# Side-chain changes in a minibinder against gamma-glutamylcyclotransferase

The starting design was a helical minibinder of 93 residues, modelled with its first helix lying against gamma-glutamylcyclotransferase from Burkholderiales. All structures and shifts in binding described here were computed, and none was measured.

Target sequence: MNTPLFESFAARTPPVTHVFVYGTLRRGDDNDITRLLPAPRLVGHAHVAGTLHHLGAYPGIVLDGPGRVLGEVYAITPALEATLDEIECLYPERTDEYFKRAIDIDVQLPGGSIERVRCICYEYNRAWVGEAPVIASGDWVRDRHPDR

Starting binder: GSPRGLLKVARAPRALEVLTGNEKAEELHYMIAEDEDFSDIVEFLVEVIEELRGMNLSEEAEKALRFMIKTAVKVAEDEGYEEEAEILRGYLN

Backbone model:
């Protein structure tokens, strides 16, 4: 523990990133983010402007479309971010199915206040949407099974 | 529901559909999405592998195909489908 004071300040807080999750990473779904390590911290809930498509085994958001998509916002470490990139097939076996976006989201905190947070969002490639049905509610966890 | 490994398998068939235009890859994705019996999924996956082997695949499509097979083997092993795992391992050399 003989790090110079300036270096100690710079090194003692790892970077923190936020992610908006709206699909299989949501609490209670198959890739539930709260079961991943290093553990994320729930920040709150949000609705994001966009269209939520049912892609069979998983959903995809197309941002800025008509509709609102329900999701959860988590604070995550760089290590967890790398795991999410792997789950979304951005690394190491990349496809162009999802794009990693940074978006500003109004997050509803547990106390009821609203905070604007810059979040990672894994947006679906709109060229791949095809005839995929729209989930009108914007809520994957609630409505993922009615299409069966 | 669908286990985490199956979700990754579902993405590989969709990538192959987009990269190659192969209609069987599209159908395979649908079978996984509908949570069809894993033995039936593997049987159809073998058909997809055989059809794609007859095509002149891009390097990217070849990587996606290999990823699909490796992931399906892992799912089969993790879920106790040893016969299916053995079949699929045969395609990895």
């Amino acid at each position: 523990m003989n790090t110079p004071l300036f270096e100690s300040f710079a090194a003692r807080t790892p970077p923190v990133t936020h992610v908006f999750v709206y699909g299989t990473l949501r609490r209670g779904d198959d890739n539930d983010i709260t079961r991943l390590l290093p553990a994320p911290r729930l920040v709150g809930h949000a609705h994001v402007a966009g269209t939520l498509h049912h892609l069979g085994a998983y959903p995809g958001i197309v941002l800025d479309g008509p509709g609102r998509v329900l999701g959860e916002v988590y604070a995550i470490t760089p290590a967890l971010e790398a795991t999410l990139d792997e789950i979304e097939c951005l690394y190491p076996e990349r496809t162009d199915e999802y794009f990693k976006r940074a978006i500003d989201i109004d997050v509803q905190l547990p106390g009821g206040s609203i905070e604007r947070v810059r979040c990672i969002c894994y947006e679906y490639n709109r060229a791949w949407v095809g005839e995929a049905p729209v989930i009108a509610s914007g809520d994957w966890v609630r409505d993922r099974h009615p299409d069966r | 529901g669908s286990p985490r490994g199956l979700l990754k398998v579902a993405r590989a068939p969709r990538a192959l559909e987009v990269l190659t235009g192969n209609e069987k890859a599209e159908e395979l994705h649908y079978m996984i999405a509908e949570d069809e019996d894993f033995s039936d999924i593997v049987e159809f996956l073998v058909e997809v592998i055989e059809e794609l082997r007859g095509m002149n695949l891009s390097e990217e499509a070849e990587k996606a195909l290999r990823f699909m097979i490796k992931t399906a083997v892992k799912v089969a092993e993790d879920e106790g489908y040893e016969e299916e795992a053995e079949i699929l391992r045969g395609y990895l050399n």

Along helix 1, binder Arg4 rested against target Asn31 and Ile87, binder Leu7 met target Thr24, and binder Lys8 formed a salt bridge with target Glu86. Binder Arg11 reached in among target Tyr58, Glu88, Cys89 and Tyr98. Binder Arg14 hydrogen-bonded to target Tyr124 and the backbone of Trp128, a residue also touched by binder Ala15 and Val18.

From helix 2, binder His29 and Ala33 met the target loop running from Leu55 to Tyr58. Binder Phe67, in helix 4, leaned on target Glu93.

## R14L and F67R

Together, R14L and F67R were predicted to be harmful. The variant could not be placed reliably on the target, so its new contacts were unknown. Leucine could not reproduce the hydrogen bonds from binder Arg14 to target Tyr124 and Trp128, but replacing the phenylalanine beside target Glu93 may also have mattered. The starting design was retained.

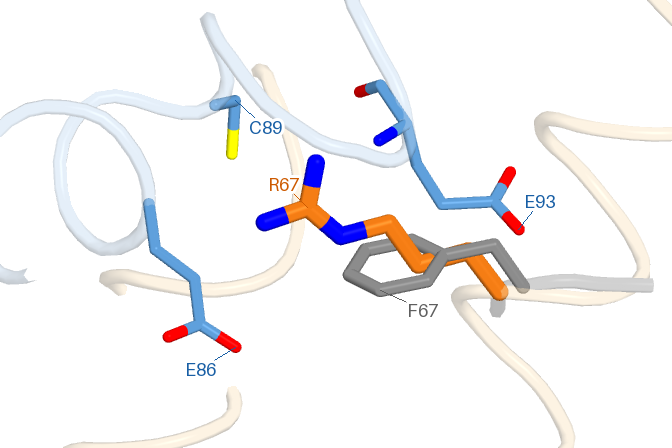
F67R overlaid on the earlier pose, with the old side chain in gray, the new one in orange, and target Glu86, Cys89 and Glu93 in blue. Throughout, dashed lines are the polar contacts of just the one model drawn; the text counts only contacts that most of the models share.

## G1Q and E34Q

Predicted binding was essentially unchanged by G1Q and E34Q, and neither was kept. Binder position 1 had no lasting target contact before or after. In helix 2, binder Glu34 had only grazed target Arg148, so there was probably little to lose when glutamine gave up that contact.

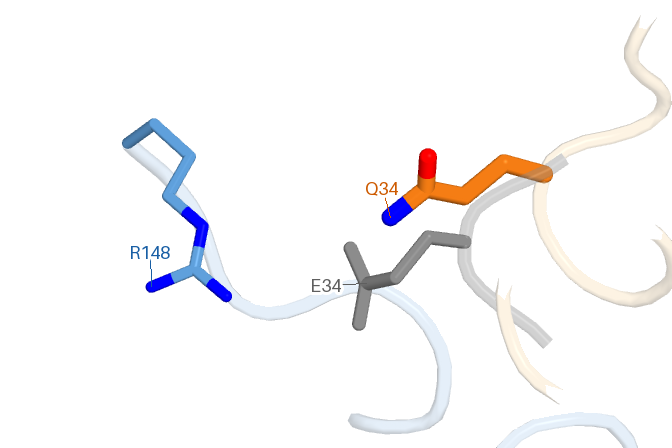
E34Q shown with target Arg148.

## G1M and P3K

With G1M and P3K, the modelled interaction got much stronger, making this the best design so far. Binder Met1 stayed out of the interface, while Lys3 reached target Asp30, which the proline had not. Binder Arg4 also gained a hydrogen bond to target Asn31, and binder Arg11 a salt bridge to target Glu97. A positive charge beside an acidic loop residue was a plausible cause, although the two changes were not tested separately.

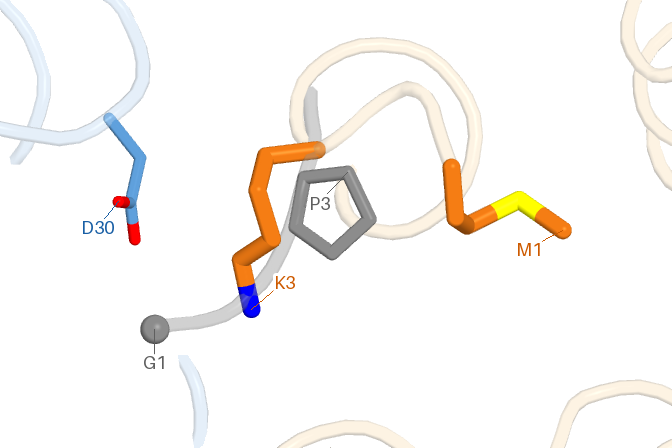
P3K and G1M shown with target Asp30.

## L19F

L19F was predicted to destabilize the complex severely and was dropped. Binder Leu19, in helix 1, had no persistent target contact, and the variant had no dependable placement, so contacts did not explain the result. The larger ring may have disturbed the binder's own packing.

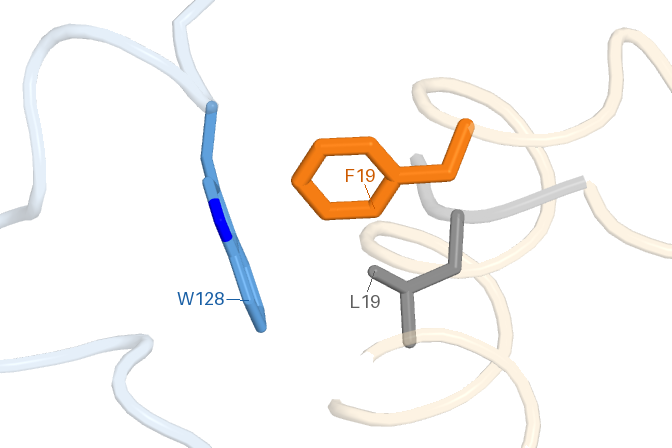
L19F shown with target Trp128.

## R4N and R11K

Combining R4N with R11K sharply reduced predicted binding, and the pair was discarded. Binder Asn4 lost the hydrogen bond to target Asn31. Binder Lys11 kept the salt bridge to target Glu88, but lost the one to Glu97 and the backbone hydrogen bonds to Ile87 and Glu88. The binder also shifted and shed contacts elsewhere. Lysine's single amine probably could not serve as many partners as arginine's broad guanidinium group, though either change could have contributed.

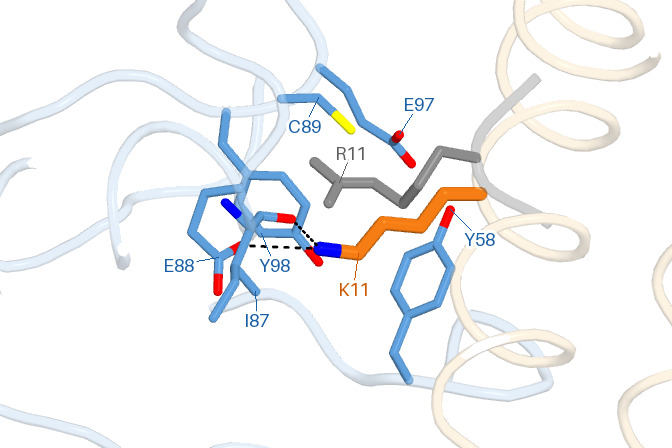
R11K among target Tyr58, Ile87, Glu88, Cys89, Glu97 and Tyr98.

## L7I

L7I was predicted to be very harmful, so leucine stayed. In the best design so far, binder Leu7 lay against target Asp30 and Ala57, whereas the isoleucine variant found no convincing binding position. These side chains are equal in size, which suggested a problem of shape: isoleucine branches closer to the backbone and suits a helix less well.

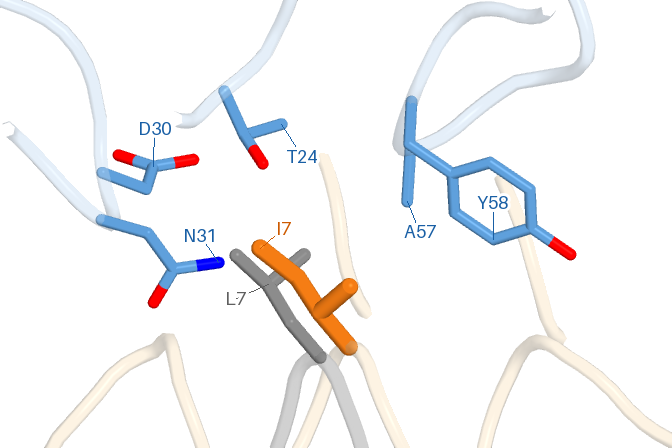
L7I shown with target Thr24, Asp30 and Ala57.

## L7K and E34I

The modelled interaction became far weaker with L7K and E34I, and both were set aside. Binder Lys7 formed a salt bridge with target Asp30 but no longer touched Ala57, while binder position 34 remained outside the interface. Binder Arg4 lost its hydrogen bond to target Asn31, and binder Tyr30 its contact with target Gly56. The new charge pair may have been a poor trade for leucine's nonpolar packing, though E34I could have shared the blame.

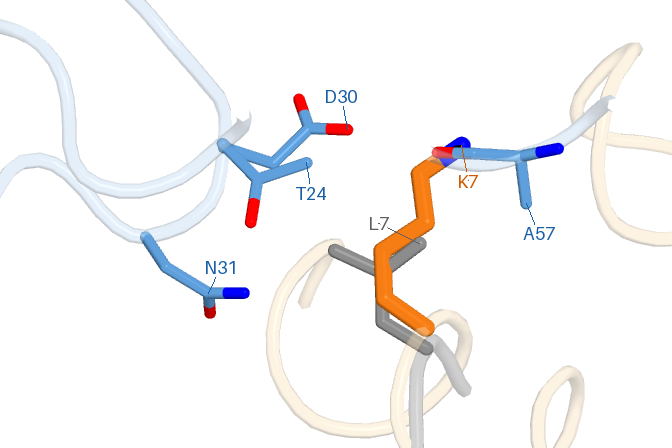
L7K shown with target Thr24, Asp30, Asn31 and Ala57.

## R4D and Y30N

R4D with Y30N greatly reduced predicted binding and was not carried forward. Binder Arg4 had hydrogen-bonded to target Asn31, and binder Tyr30, in helix 2, had rested on target Gly56. No trustworthy arrangement emerged for the variant. An acid near target Asp30 may have been repelled, and the loss of the aromatic ring may have added to the cost.

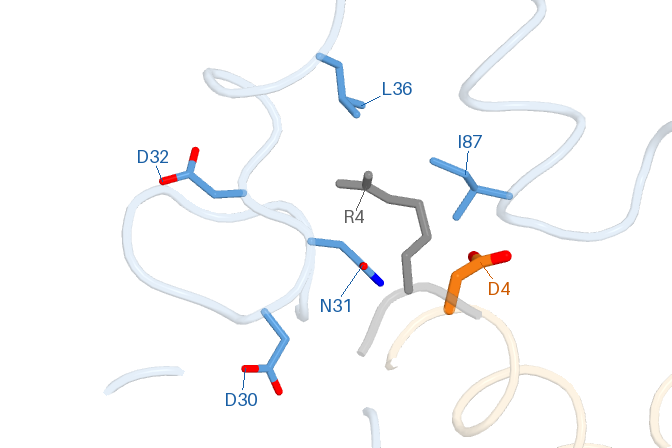
R4D shown with target Asp30, Asn31, Asp32 and Ile87.

## L7M and V18D

L7M plus V18D was predicted to destabilize the complex strongly, and neither change was adopted. Binder Leu7 had touched target Asp30 and Ala57, and binder Val18 target Trp128, but the variant's placement was too uncertain to compare. Putting a carboxylate against a tryptophan was a likely penalty, although methionine's part could not be separated out.

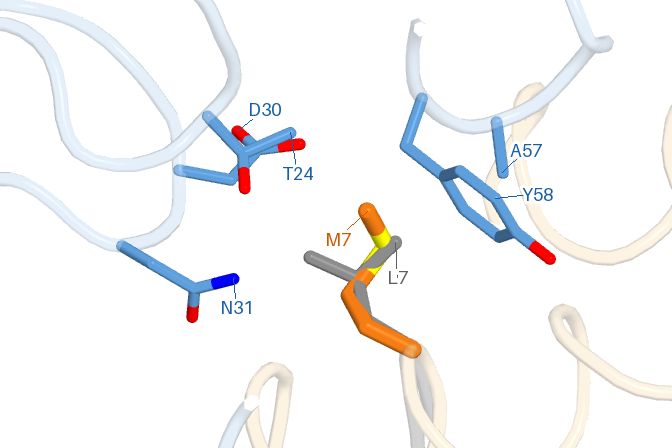
L7M shown with target Thr24, Asp30 and Ala57.

## R14K

Predicted binding was much reduced by R14K alone, so arginine remained. Binder Lys14 lay against target Trp128 without the hydrogen bonds to that residue's backbone or to Tyr124. Binder His29 also lost its hydrogen bond to the backbone of target Ala57. Because the charge was preserved, the result pointed to arginine's reach and hydrogen-bonding geometry.

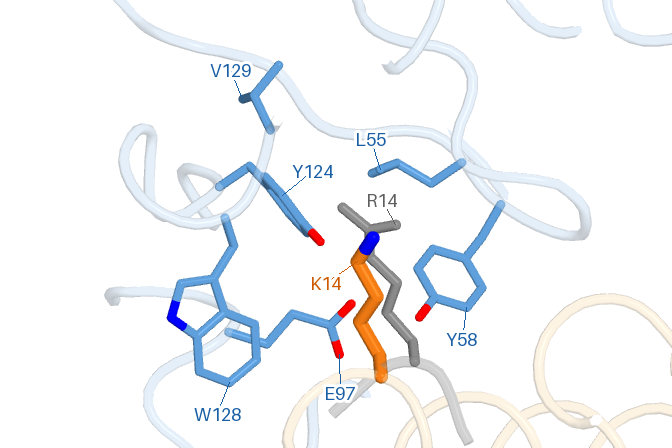
R14K shown with target Tyr124 and Trp128.

## R14V and V18L

R14V and V18L together were predicted to be highly harmful and were rejected. The variant did not settle into a credible complex. Valine's side chain could not hydrogen-bond to target Tyr124 or Trp128, and the larger leucine may have fitted poorly where binder Val18 had met that tryptophan.

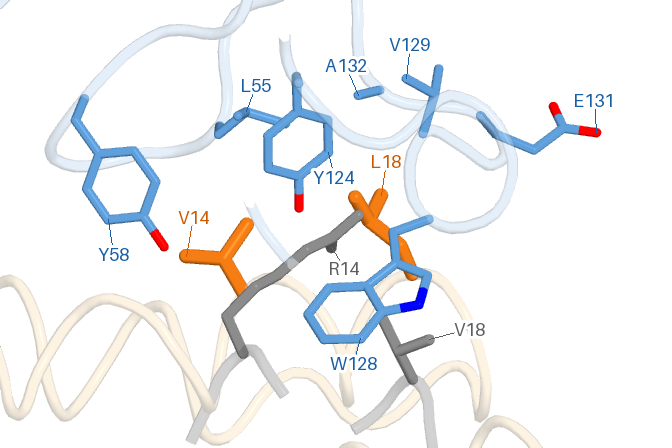
R14V and V18L shown with target Tyr124, Trp128 and Val129.

## P13S

P13S was predicted to stabilize the complex, and it joined G1M and P3K in the best design so far. Neither proline nor serine held a target contact, although binder His29 gained packing against target Ala57. The benefit was presumably indirect. Proline lacks the backbone NH used in helical hydrogen bonding, so replacing it may have relaxed helix 1 next to binder Arg14.

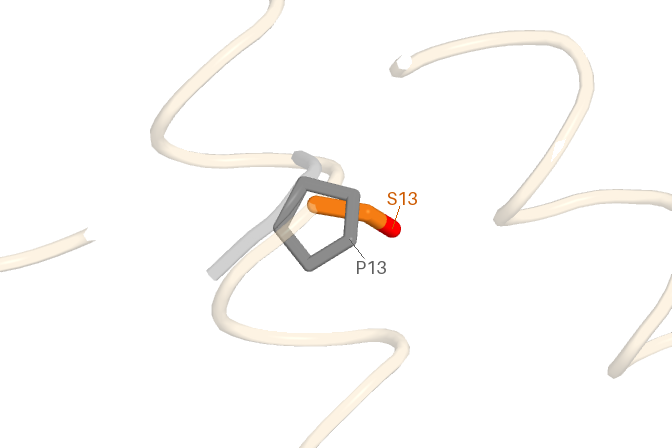
P13S, with no target residue near enough to be drawn.

## R14W

R14W made the modelled interaction much weaker and was dropped. Binder Trp14 still hydrogen-bonded to target Tyr124 and now touched Leu55, but the bond to the Trp128 backbone disappeared. So did the bond from binder Arg11 to the backbone of target Glu88. The rigid indole apparently replaced only part of what arginine did.

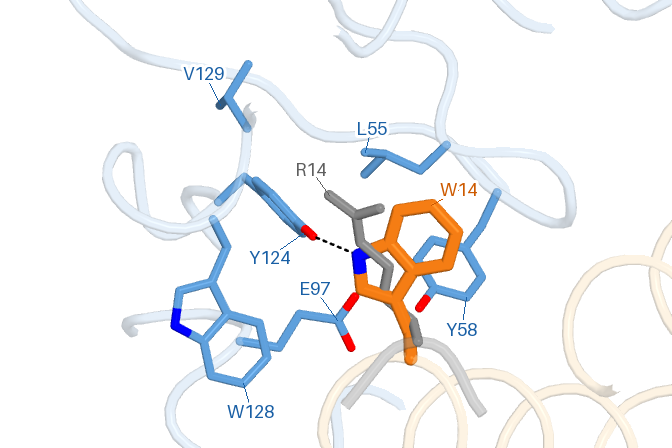
R14W shown with target Leu55, Tyr124 and Trp128.

## V18A and H29A

A large reduction in predicted binding followed V18A and H29A, and neither was kept. Binder Val18 had touched target Trp128, while binder His29 had nestled against the target loop and hydrogen-bonded to the backbone of Leu55 and Ala57. Neither alanine held a contact.

The binder moved, bringing its Phe67 against target Thr95 and its Lys70 into a salt bridge with target Glu93. Those gains apparently could not offset the losses, which extended to contacts made by binder Lys3, Lys8 and Arg11.

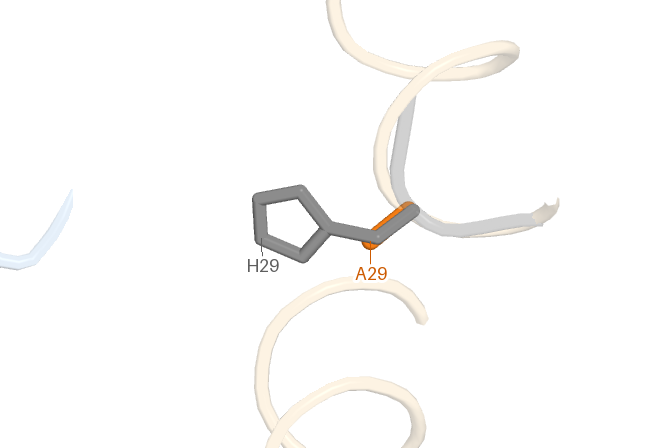
H29A with the old binder overlaid on the new pose and no target residue near enough to be drawn.

## R4K

R4K was predicted to be harmless but offered no clear gain, so arginine stayed. Binder Lys4 still touched target Asn31, without the earlier hydrogen bond to it or the contact with Ile87. Those interactions therefore seemed dispensable, at least with a long, positive side chain in place.

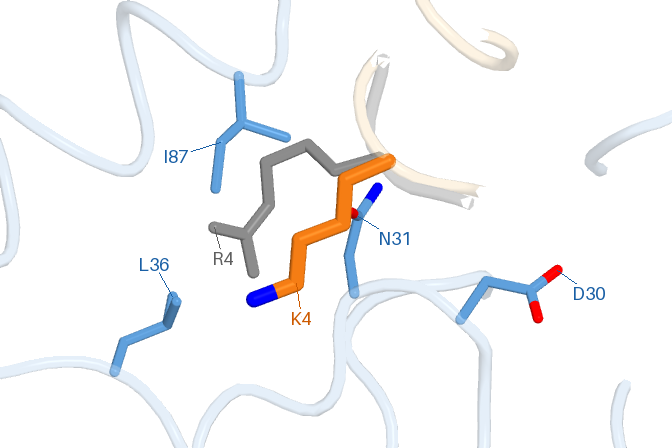
R4K shown with target Asp30, Asn31, Leu36 and Ile87.

## K3Y

With K3Y the modelled interaction got weaker, and lysine was retained. Binder Tyr3 still lay against target Asp30 but could not form the salt bridge that Lys3 made in the best design so far. This suggested that charge added something beyond contact alone.

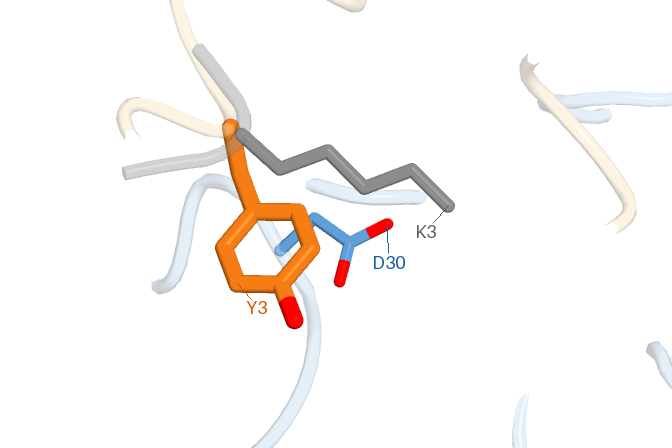
K3Y shown with target Asp30.

## R4N and R11W

R4N paired with R11W was predicted to destabilize the complex greatly and was discarded. This time binder Asn4 kept the hydrogen bond to target Asn31. Binder Trp11 touched target Tyr58, Cys89 and Thr95 and hydrogen-bonded to Glu97, but arginine's salt bridges and backbone bonds were gone. A neutral ring probably suited this acidic patch poorly, though R4N may also have contributed.

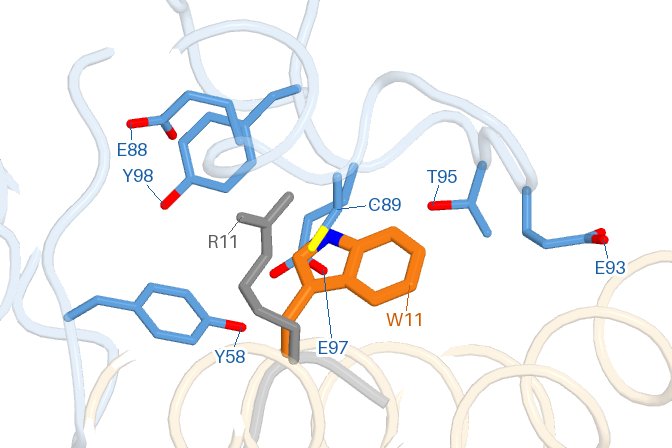
R11W among target Tyr58, Glu88, Cys89, Thr95 and Glu97.

## R11K and R14I

Predicted binding was far lower with R11K and R14I, so both were rejected. Binder Lys11 kept salt bridges to target Glu88 and Glu97 but lost the backbone hydrogen bonds. Binder Ile14 touched target Trp128 without bonding to it or to Tyr124. Since other changes at binder position 14 had been damaging alone, the cost of R11K itself remained uncertain.

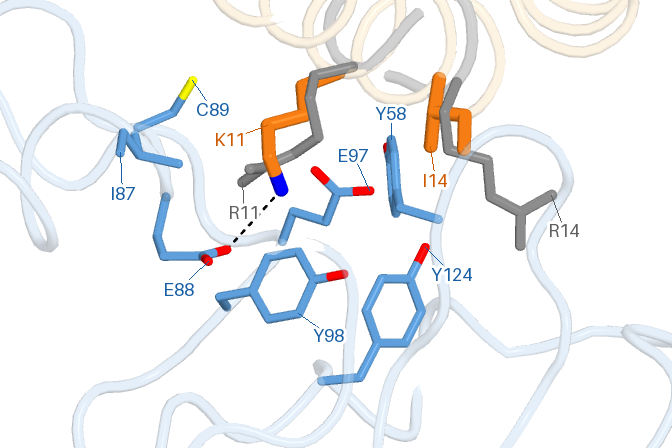
R11K and R14I shown with target Ile87, Glu88, Glu97 and Tyr124.

## The resulting design

The best design overall carried G1M, P3K and P13S. Its predicted binding was much improved over the start, and its interface was modelled with confidence.

Final binder: MSKRGLLKVARASRALEVLTGNEKAEELHYMIAEDEDFSDIVEFLVEVIEELRGMNLSEEAEKALRFMIKTAVKVAEDEGYEEEAEILRGYLN

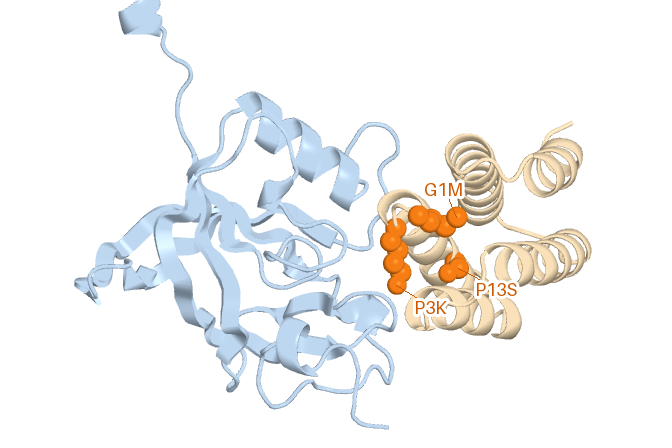
The whole final complex, with the target in pale blue, the binder in pale orange, and side chains that differ from the start as orange spheres.

## What this target wants from a binder

The predictions favored a positively charged helix 1 facing the target's acidic residues, with binder Lys3 at target Asp30, binder Lys8 (never varied) at target Glu86, and binder Arg11 at target Glu88 and Glu97. Arginine was preferred at binder positions 11 and 14, probably because it also hydrogen-bonded to the target backbone. That evidence was firmest at position 14, beside target Tyr124 and Trp128, as position 11 was never changed alone. Binder position 4 accepted arginine or lysine.

The models also favored leucine at binder position 7 and serine over proline at 13. Paired changes supported, less directly, keeping nonpolar binder Val18 against target Trp128, and binder His29 and Tyr30 on the target's Leu55 to Tyr58 loop.

The changes to avoid, by these predictions, were replacing binder Arg14 even with lysine, reshaping Leu7, putting phenylalanine at position 19, removing the charge at position 3, and trimming Val18 and His29 together.